The target is a bacterial histidine phosphatase family protein.

Target sequence: MTGPFIYMETTRIILVRHGETDWNASGRIQGHSDTPLNAKGRIQAQRVAQRLAGEPIRALYSSDLARAFETATIIGHTLGIPVTISPQLRERQYGVWEGLTPAEIEARYPKQYAAWRNRSPDFAPPQGETRLQLLSRALTELQTIAHRHVGERVVVVTHGGLCYVLINHLLGEVDGDRREFTFGNASLHTLEMTGHRWSVLAINETAHLQVAES

Starting minibinder: MIRERAEEFFRLRAEGVSRISALLKVARALEREYGADAANAIVFVLEWPDTKGPEEQLERGLRYYSPKARRAVEEALGDDEVVREVLERVR

Here is the predicted structure of the unmutated complex.
Amino acid sequence: MTGPFIYMETTRIILVRHGETDWNASGRIQGHSDTPLNAKGRIQAQRVAQRLAGEPIRALYSSDLARAFETATIIGHTLGIPVTISPQLRERQYGVWEGLTPAEIEARYPKQYAAWRNRSPDFAPPQGETRLQLLSRALTELQTIAHRHVGERVVVVTHGGLCYVLINHLLGEVDGDRREFTFGNASLHTLEMTGHRWSVLAINETAHLQVAES
Amino acid sequence: MIRERAEEFFRLRAEGVSRISALLKVARALEREYGADAANAIVFVLEWPDTKGPEEQLERGLRYYSPKARRAVEEALGDDEVVREVLERVR
């Protein structure tokens, strides 16, 4: 019996922000600079893997930047599934800002920094990308993944900037009404697509990162 | 050729490049040359650590993954003689 229930099928996507790097710990902009996980970041990735182990995850996607990919391989080894990489899942490219702290950027590039702080949609650091370019590639890639996995749960390992721009878009960020969400290292964010509509089911799940006292 | 990229992976490892960085460098090269399916096939084959050469690495990777994963490698890299030989061995 075929009925209209095909419109009730959803794809559930668990976004994971990669584990900590030394540049996260020191407040340096990373972008497309290929920084590795630090020791804490690897422990965080193991905690994510443990959190996901009982779930019916059918596919695992990752940015092809090392910090995301290593987070994903740790998860994949626990889940017994391979990692599929996509450069469309990379962090925002920050170009000449990469390696600098916000204070160093403000001192060297004060007008650029002001444009970025004001969330100007067409601003890009030299050799970087705009917020709208990031949103466009992220949304397109997640829609492609979601359509490929109707009725399934999948994991996507990516970056804080991508999560921020995407989730604010899906929740209806408008005008100057900024939403302040925390997207911690190794945090989980649950999205769902039904047909062409997105829902944000959870943001910044971090309970798995807490160690019980023994 | 997957063999040439697998050999590049091992060369990078011998030069002291981390496993993750070496794998991503090879995968990015394949993506530029042959597209995303080739890149992901190399990731699938080479993500496992600690083998003694390209044929052994390929064989170990393929034995771990399901027949579906093996078909993905064959579809992306099926013209490679080494890949075909390994696929026959692990059937």
């Amino acid at each position: 019996m075929t009925g209209p229930f095909i419109y009730m099928e959803t794809t559930r996507i668990i976004l994971v922000r990669h584990g900590e790097t030394d540049w996260n710990a020191s407040g340096r902009i990373q972008g497309h600079s290929d920084t590795p996980l630090n020791a804490k970041g690897r422990i965080q990735a193991q905690r994510v893997a443990q959190r996901l182990a009982g779930e019916p995850i059918r596919a695992l996607y990752s940015s092809d930047l090392a910090r995301a990919f290593e987070t994903a391989t740790i998860i994949g080894h626990t889940l017994g599934i391979p990692v599929t990489i996509s450069p469309q899942l990379r962090e925002r490219q920050y170009g000449v800002w990469e390696g600098l702290t916000p204070a160093e950027i403000e001192a060297r590039y004060p007008k650029q920094y002001a444009a970025w702080r004001n969330r100007s949609p067409d601003f890009a650091p030299p050799q970087g990308e705009t917020r709208l370019q990031l949103l466009s590639r992220a949304l397109t890639e997640l829609q492609t993944i979601a359509h490929r996995h109707v009725g399934e749960r999948v994991v996507v390992v990516t970056h804080g900037g991508l999560c921020y721009v995407l989730i604010n878009h899906l929740l209806g960020e408008v005008d100057g009404d900024r939403r302040e969400f925390t997207f911690g290292n190794a945090s989980l964010h649950t999205l769902e697509m039904t047909g062409h509509r997105w829902s944000v089911l959870a943001i910044n799940e971090t309970a798995h990162l807490q160690v019980a006292e023994s | 050729m997957i063999r040439e990229r697998a050999e590049e992976f091992f060369r990078l490892r011998a030069e002291g490049v981390s496993r993750i960085s070496a794998l991503l460098k090879v995968a990015r090269a394949l993506e530029r040359e042959y597209g995303a399916d080739a890149a992901n096939a190399i990731v699938f084959v080479l993500e496992w650590p600690d083998t003694k050469g390209p044929e052994e690495q390929l064989e170990r990777g393929l034995r771990y993954y399901s027949p579906k994963a093996r078909r993905a490698v064959e579809e992306a890299l099926g013209d490679d003689e080494v890949v075909r030989e390994v696929l026959e061995r692990v059937r």

All structures and effects on binding described here are computed, not measured.

The first mutant of the binder has isoleucine in place of Leu24, histidine in place of Arg28 and phenylalanine in place of Tyr64. In the starting design, our initial reference, Leu24 rests on target Asp64, Ala66 and Phe69, Arg28 forms salt bridges with target Asp34 and Asp64, and Tyr64 has no stable partner. The predicted effect is strongly negative. The model cannot place the binder reliably, perhaps because histidine, shorter and mostly neutral, cannot pair with both aspartates.

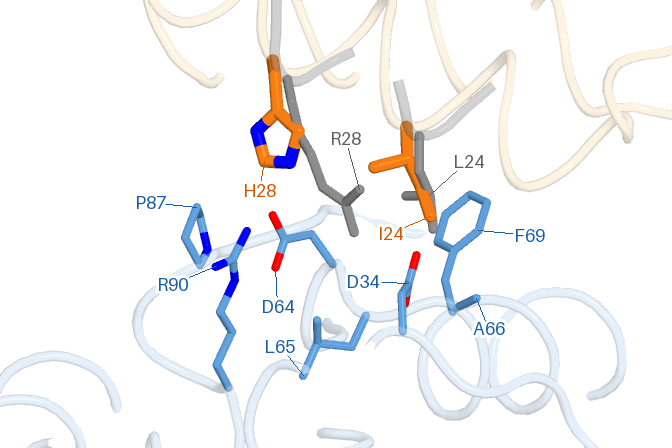
Isoleucine in place of Leu24 and histidine in place of Arg28 (old side chains gray, new orange), with target residues including Asp34, Asp64 and Phe69 in blue. Here and below, any dashes link polar atoms that lie close in one sampled model; a bond that most other predictions lack is treated as absent in the text.

Next come threonine in place of Ile20, which covers target Ala66, Phe69 and Glu70, and isoleucine in place of Asn40, which touches target Thr84 and hydrogen-bonds to the Ile85 backbone. This mutant is expected to be a much weaker binder. No dependable pose emerges; threonine offers less nonpolar surface and isoleucine's side chain cannot hydrogen-bond, so either could be responsible.

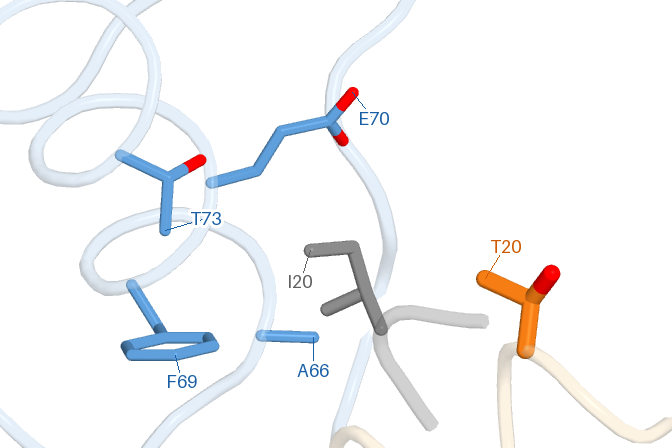
Threonine in place of Ile20, overlaid on the reference pose, with target Ala66, Phe69, Glu70 and Thr73.

Tyrosine in place of Glu31, which lies against target Pro87, is paired with glutamate in place of the noncontacting Ala36. The predicted effect is positive, and this becomes the reference. Tyr31 keeps the proline contact, and binder Tyr64 now meets target Ile81 and Pro82. Aromatic rings stack well on proline, a plausible explanation, though neither change is tested alone.

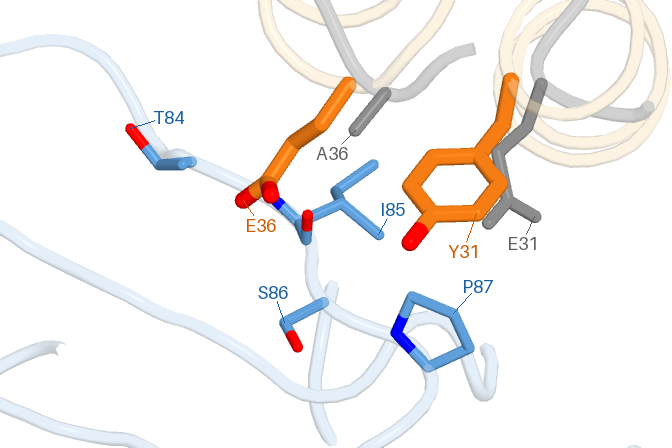
Tyrosine in place of Glu31 and glutamate in place of Ala36, with target Thr84 through Pro87.

The next mutant has tyrosine in place of Asn40, tryptophan in place of Gly61 and tryptophan in place of Tyr64. Asn40 bonds to target Ile85, Gly61 grazes target Pro82, and Tyr64 lies on target Arg58, Ile81 and Pro82. By the model, it is far less likely to bind. Its placement is uncertain, possibly because the larger rings crowd the interface.

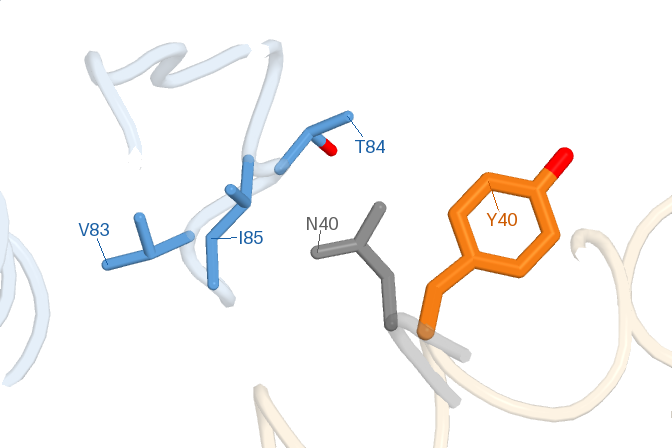
Tyrosine in place of Asn40, overlaid on the reference pose, with target Val83, Thr84 and Ile85.

Three aromatic positions change together: serine in place of Tyr31 (on target Pro87), tyrosine in place of Phe44 (grazing target Pro82) and arginine in place of Tyr64 (on target Arg58, Ile81 and Pro82). The predicted effect is strongly negative. Tyr44 and Arg64 touch target Pro82 and binder Trp48 reaches target His77, but Ser31 has no lasting contact. Losing the rings at 31 and 64 probably outweighs the gains.

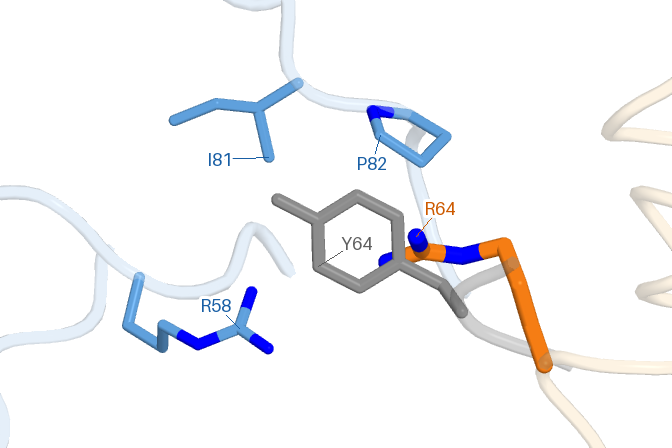
Arginine in place of Tyr64, with target Arg58, Ile81 and Pro82.

Glutamate in place of Arg28, the partner of target Asp34 and Asp64, comes with methionine in place of the noncontacting Gln57. A much weaker binder is expected. The model finds no convincing arrangement, most likely because a negative charge would now face two aspartates.

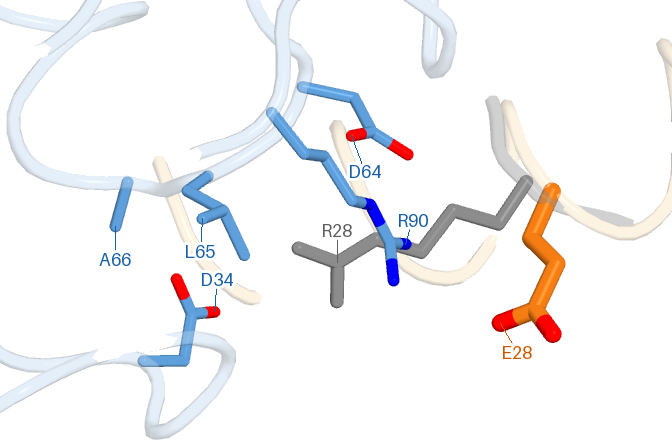
Glutamate in place of Arg28, with target Asp34, Asp64 and Arg90.

Now serine goes in place of Asn40, which bonds to the target's Ile85 backbone, and glutamine in place of Gly61, which skims target Pro82. The model rates binding far less likely and yields no reliable complex. Serine may be too short for the hydrogen bond, or glutamine too large for glycine's space.

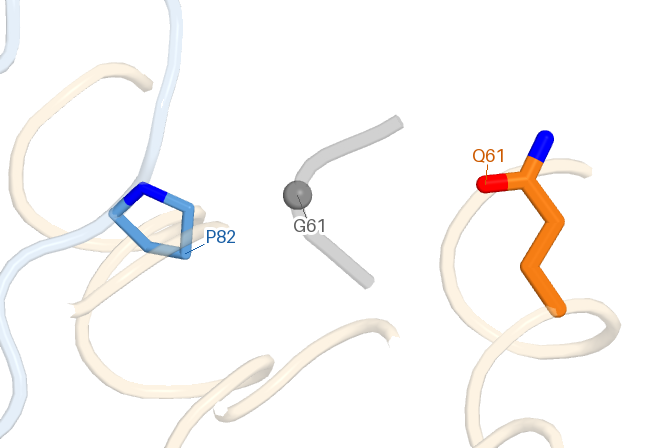
Glutamine in place of Gly61, overlaid on the reference pose, with target Pro82.

Another mutant has leucine in place of Val43 (on target Phe69), glutamate in place of Arg60 (brushing target Gly80) and leucine in place of Tyr64 (on target Arg58, Ile81 and Pro82). The predicted effect is negative. Leu43 adds target Ile85, and binder Glu47 shifts from target Thr73 to Pro82, but Glu60 and Leu64 hold no contact. Leucine may lack the reach of the tyrosine ring.

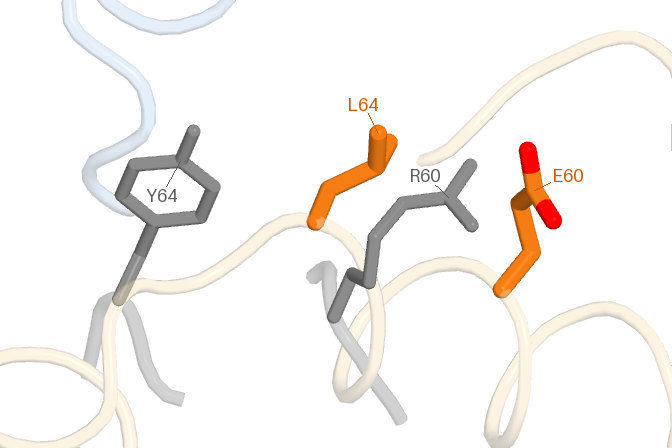
Leucine in place of Tyr64 and glutamate in place of Arg60, with the reference binder overlaid on the new pose.

Glutamate in place of Ile20, which covers target Ala66, Phe69 and Glu70, accompanies threonine in place of Glu47, which touches target Thr73. This is expected to be a far weaker binder. Glu20 keeps target Phe69 and hydrogen-bonds to Thr73, while Thr47 has no partner. Binder Tyr31 gains target Ile85, but Tyr64 leaves target Ile81 and Pro82, and Arg60 nears the like-charged target Arg58. An acid beside target Glu70 may push the binder out of register.

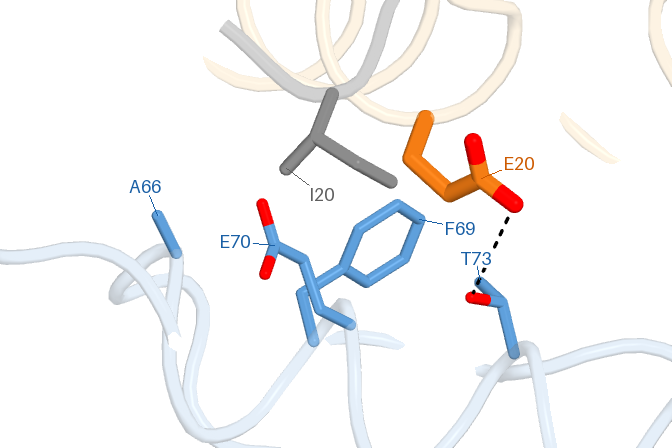
Glutamate in place of Ile20, with target Ala66, Phe69, Glu70 and Thr73.

Next are asparagine in place of Leu24 (on target Asp64, Ala66 and Phe69), methionine in place of Asn40 (bonded to target Ile85) and tryptophan in place of Arg60 (brushing target Gly80). The predicted effect is strongly negative. The binder has no well-defined position, plausibly because nonpolar packing and a hydrogen bond disappear together.

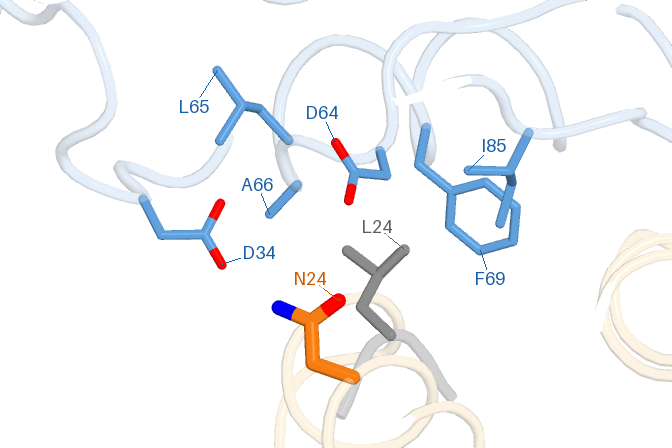
Asparagine in place of Leu24, overlaid on the reference pose, with target Asp64, Ala66 and Phe69.

Phenylalanine in place of Ala27, which just reaches target Ile85, is combined with leucine in place of the noncontacting Arg70. By the model, this mutant is more likely to bind, and it becomes the reference. Phe27 spans target Asp64, Ile85 and Pro87, while binder Leu24 gains target Leu65 and Glu47 gains target His77. The ring probably fills space that alanine leaves empty, although Leu70 may contribute indirectly.

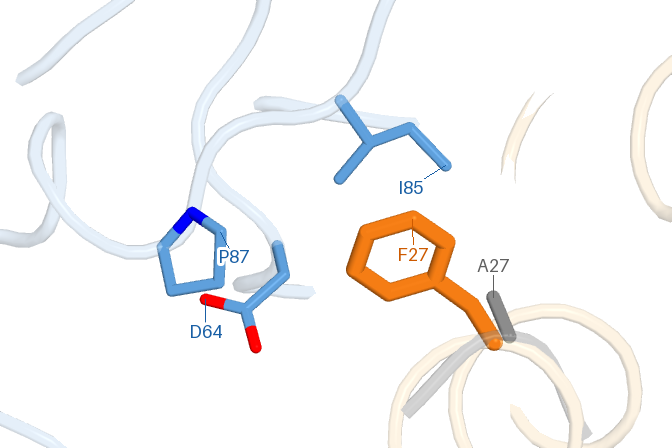
Phenylalanine in place of Ala27, with target Asp64, Ile85 and Pro87.

The following mutant carries tryptophan in place of Phe27 (on target Asp64, Ile85 and Pro87), valine in place of Arg28 (paired with target Asp34 and Asp64) and tyrosine in place of Asn40 (on target Thr84 and Ile85). Much weaker binding is expected. No trustworthy pose results; lost salt bridges, lost hydrogen bonds and added bulk are all possible causes.

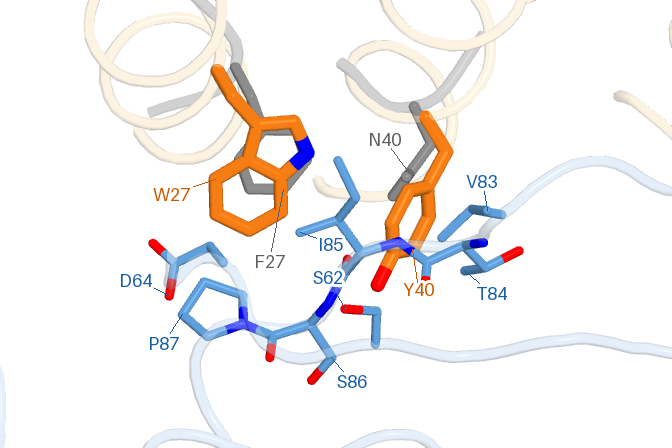
Tryptophan in place of Phe27 and tyrosine in place of Asn40, overlaid on the reference pose, with target Asp64, Thr84, Ile85 and Pro87.

Isoleucine in place of Leu24 returns, with leucine in place of Glu47 and asparagine in place of Tyr65. Leu24 touches target Asp64, Leu65, Ala66 and Phe69, Glu47 hydrogen-bonds to target His77, and Tyr65 skims target Pro82 and Val83. The predicted effect is negative. Ile24 loses only target Leu65, Leu47 sits on target Thr73, Asn65 has no partner, and Tyr64 leaves target Ile81 and Pro82. These losses may add up. Since Ile24 permits a pose here, suspicion in the first mutant falls more on His28, though the backgrounds differ.

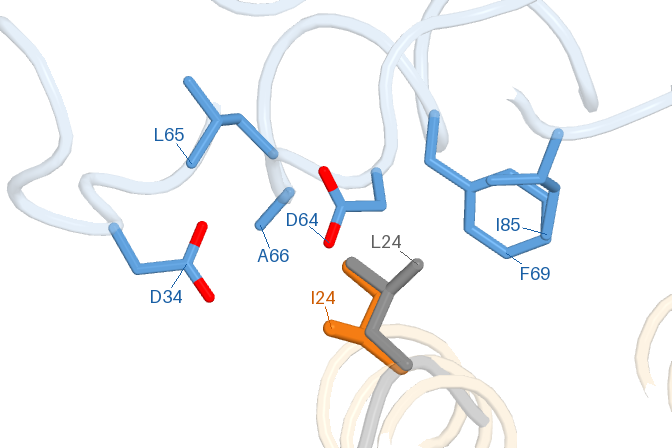
Isoleucine in place of Leu24, with target Asp64, Leu65, Ala66 and Phe69.

Next come serine in place of Pro49, isoleucine in place of Thr51 and arginine in place of Glu55. Of these, only Thr51 steadily touches the target, at His77. A stronger binder is expected, and it becomes the reference. Ile51 only brushes His77, Ser49 and Arg55 have no partners, and packing is lost between Leu24 and target Leu65 and between Glu47 and target His77. The contacts do not explain the gain; removing a proline may steady the binder's third helix.

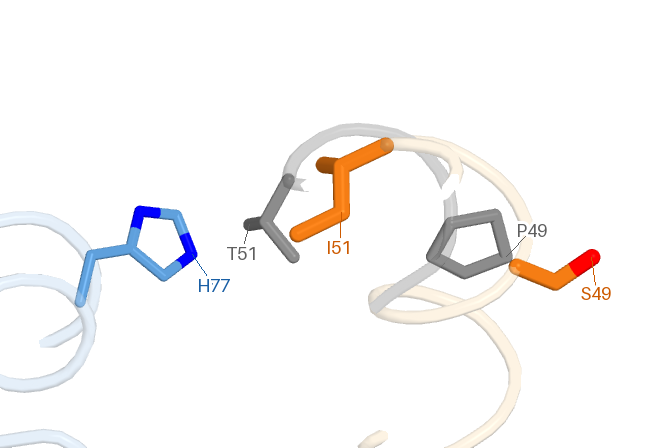
Isoleucine in place of Thr51 and serine in place of Pro49, with target His77.

Glutamate in place of Ile20 (on target Ala66, Phe69 and Glu70) is now paired with phenylalanine in place of Leu23 (on target Phe69). By the model, binding is far less likely. Phe23 keeps Phe69, but Glu20 lies against target Glu70, Thr73 and Ile74, and binder Tyr65 loses target Pro82. Both Glu20 mutants fare badly, suggesting that this position needs a nonpolar side chain.

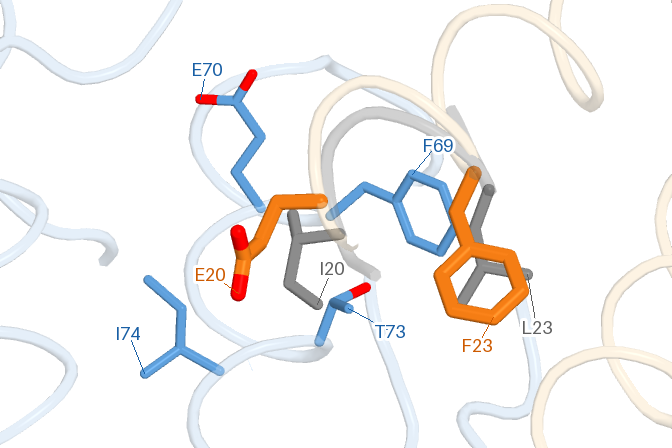
Glutamate in place of Ile20 and phenylalanine in place of Leu23, with target Phe69, Glu70, Thr73 and Ile74 and the reference binder overlaid on the new pose.

Tryptophan in place of Leu24 (on target Asp64, Ala66 and Phe69) comes with aspartate in place of Tyr64, which hydrogen-bonds to target Arg58 and covers Ile81 and Pro82. The predicted effect is strongly negative. The model cannot settle on a placement. Tryptophan may overfill leucine's site, and aspartate is a poor match for a nonpolar patch.

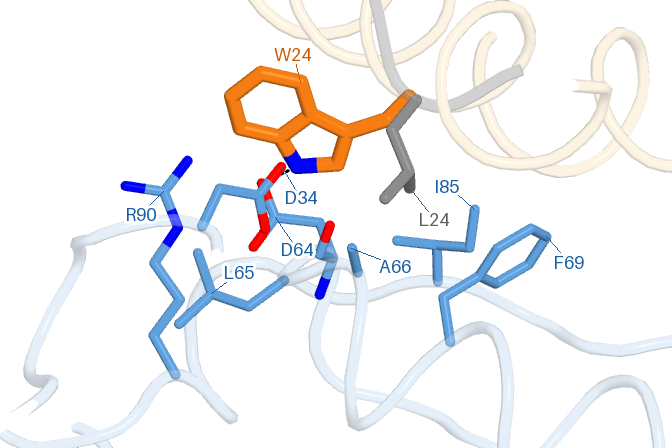
Tryptophan in place of Leu24, with target Asp64, Ala66, Phe69 and Ile85.

Methionine in place of Phe27 (on target Asp64, Ile85 and Pro87) joins glutamine in place of Ile51 (brushing target His77). This mutant is expected to be a weaker binder. Gln51 gains a hydrogen bond to target His77, but Met27 retains only target Ile85. That bond probably cannot make up for the ring's broad contact.

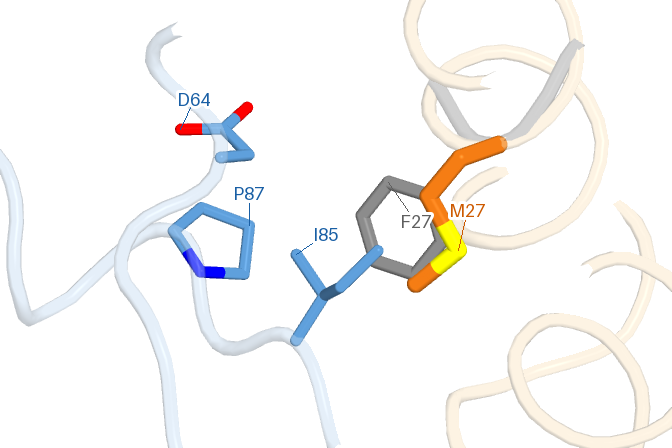
Methionine in place of Phe27, with target Asp64, Ile85 and Pro87.

The best design is the standing reference, which carries Phe27, Tyr31, Glu36, Ser49, Ile51, Arg55 and Leu70. Its interface is modelled with confidence, and it is predicted to be far more likely to bind than the start.

Final sequence: MIRERAEEFFRLRAEGVSRISALLKVFRALYREYGEDAANAIVFVLEWSDIKGPREQLERGLRYYSPKALRAVEEALGDDEVVREVLERVR

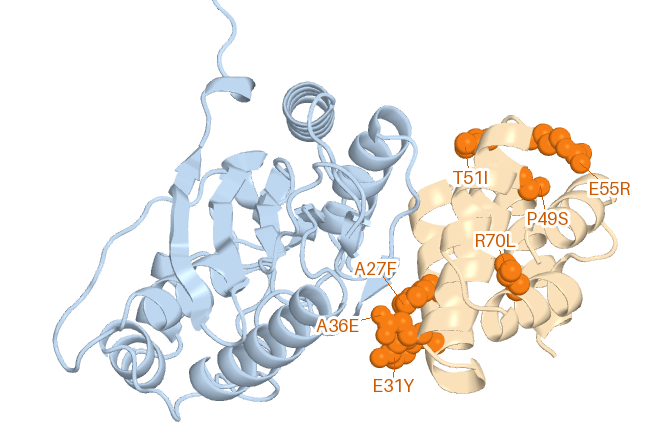
The final complex, with the target pale blue, the binder pale orange and side chains that differ from the start as orange spheres.

Every mutant combines changes, so preferences at single positions are inferences. On the binder's second helix, the predictions favor medium-sized nonpolar residues (Ile20, Leu23 and Leu24) around target Phe69, and Arg28 against target Asp34 and Asp64, despite the target's nearby Arg90. They also favor aromatic rings: Phe27 across target Asp64, Ile85 and Pro87, and Tyr31 on that same proline. Elsewhere they favor the small amide of Asn40, bonded to the target's Ile85 backbone, and Tyr64 over target Arg58, Ile81 and Pro82, with binder Phe44 and Tyr65 also meeting Pro82.

The predictions argue against an acid at binder position 20, a polar or very bulky residue at 24, losing the positive charge at 28, replacing Asn40, and giving up the rings at 27, 31 or 64. In these models, new hydrogen bonds at the edge of the interface do not appear to repay lost packing at its center.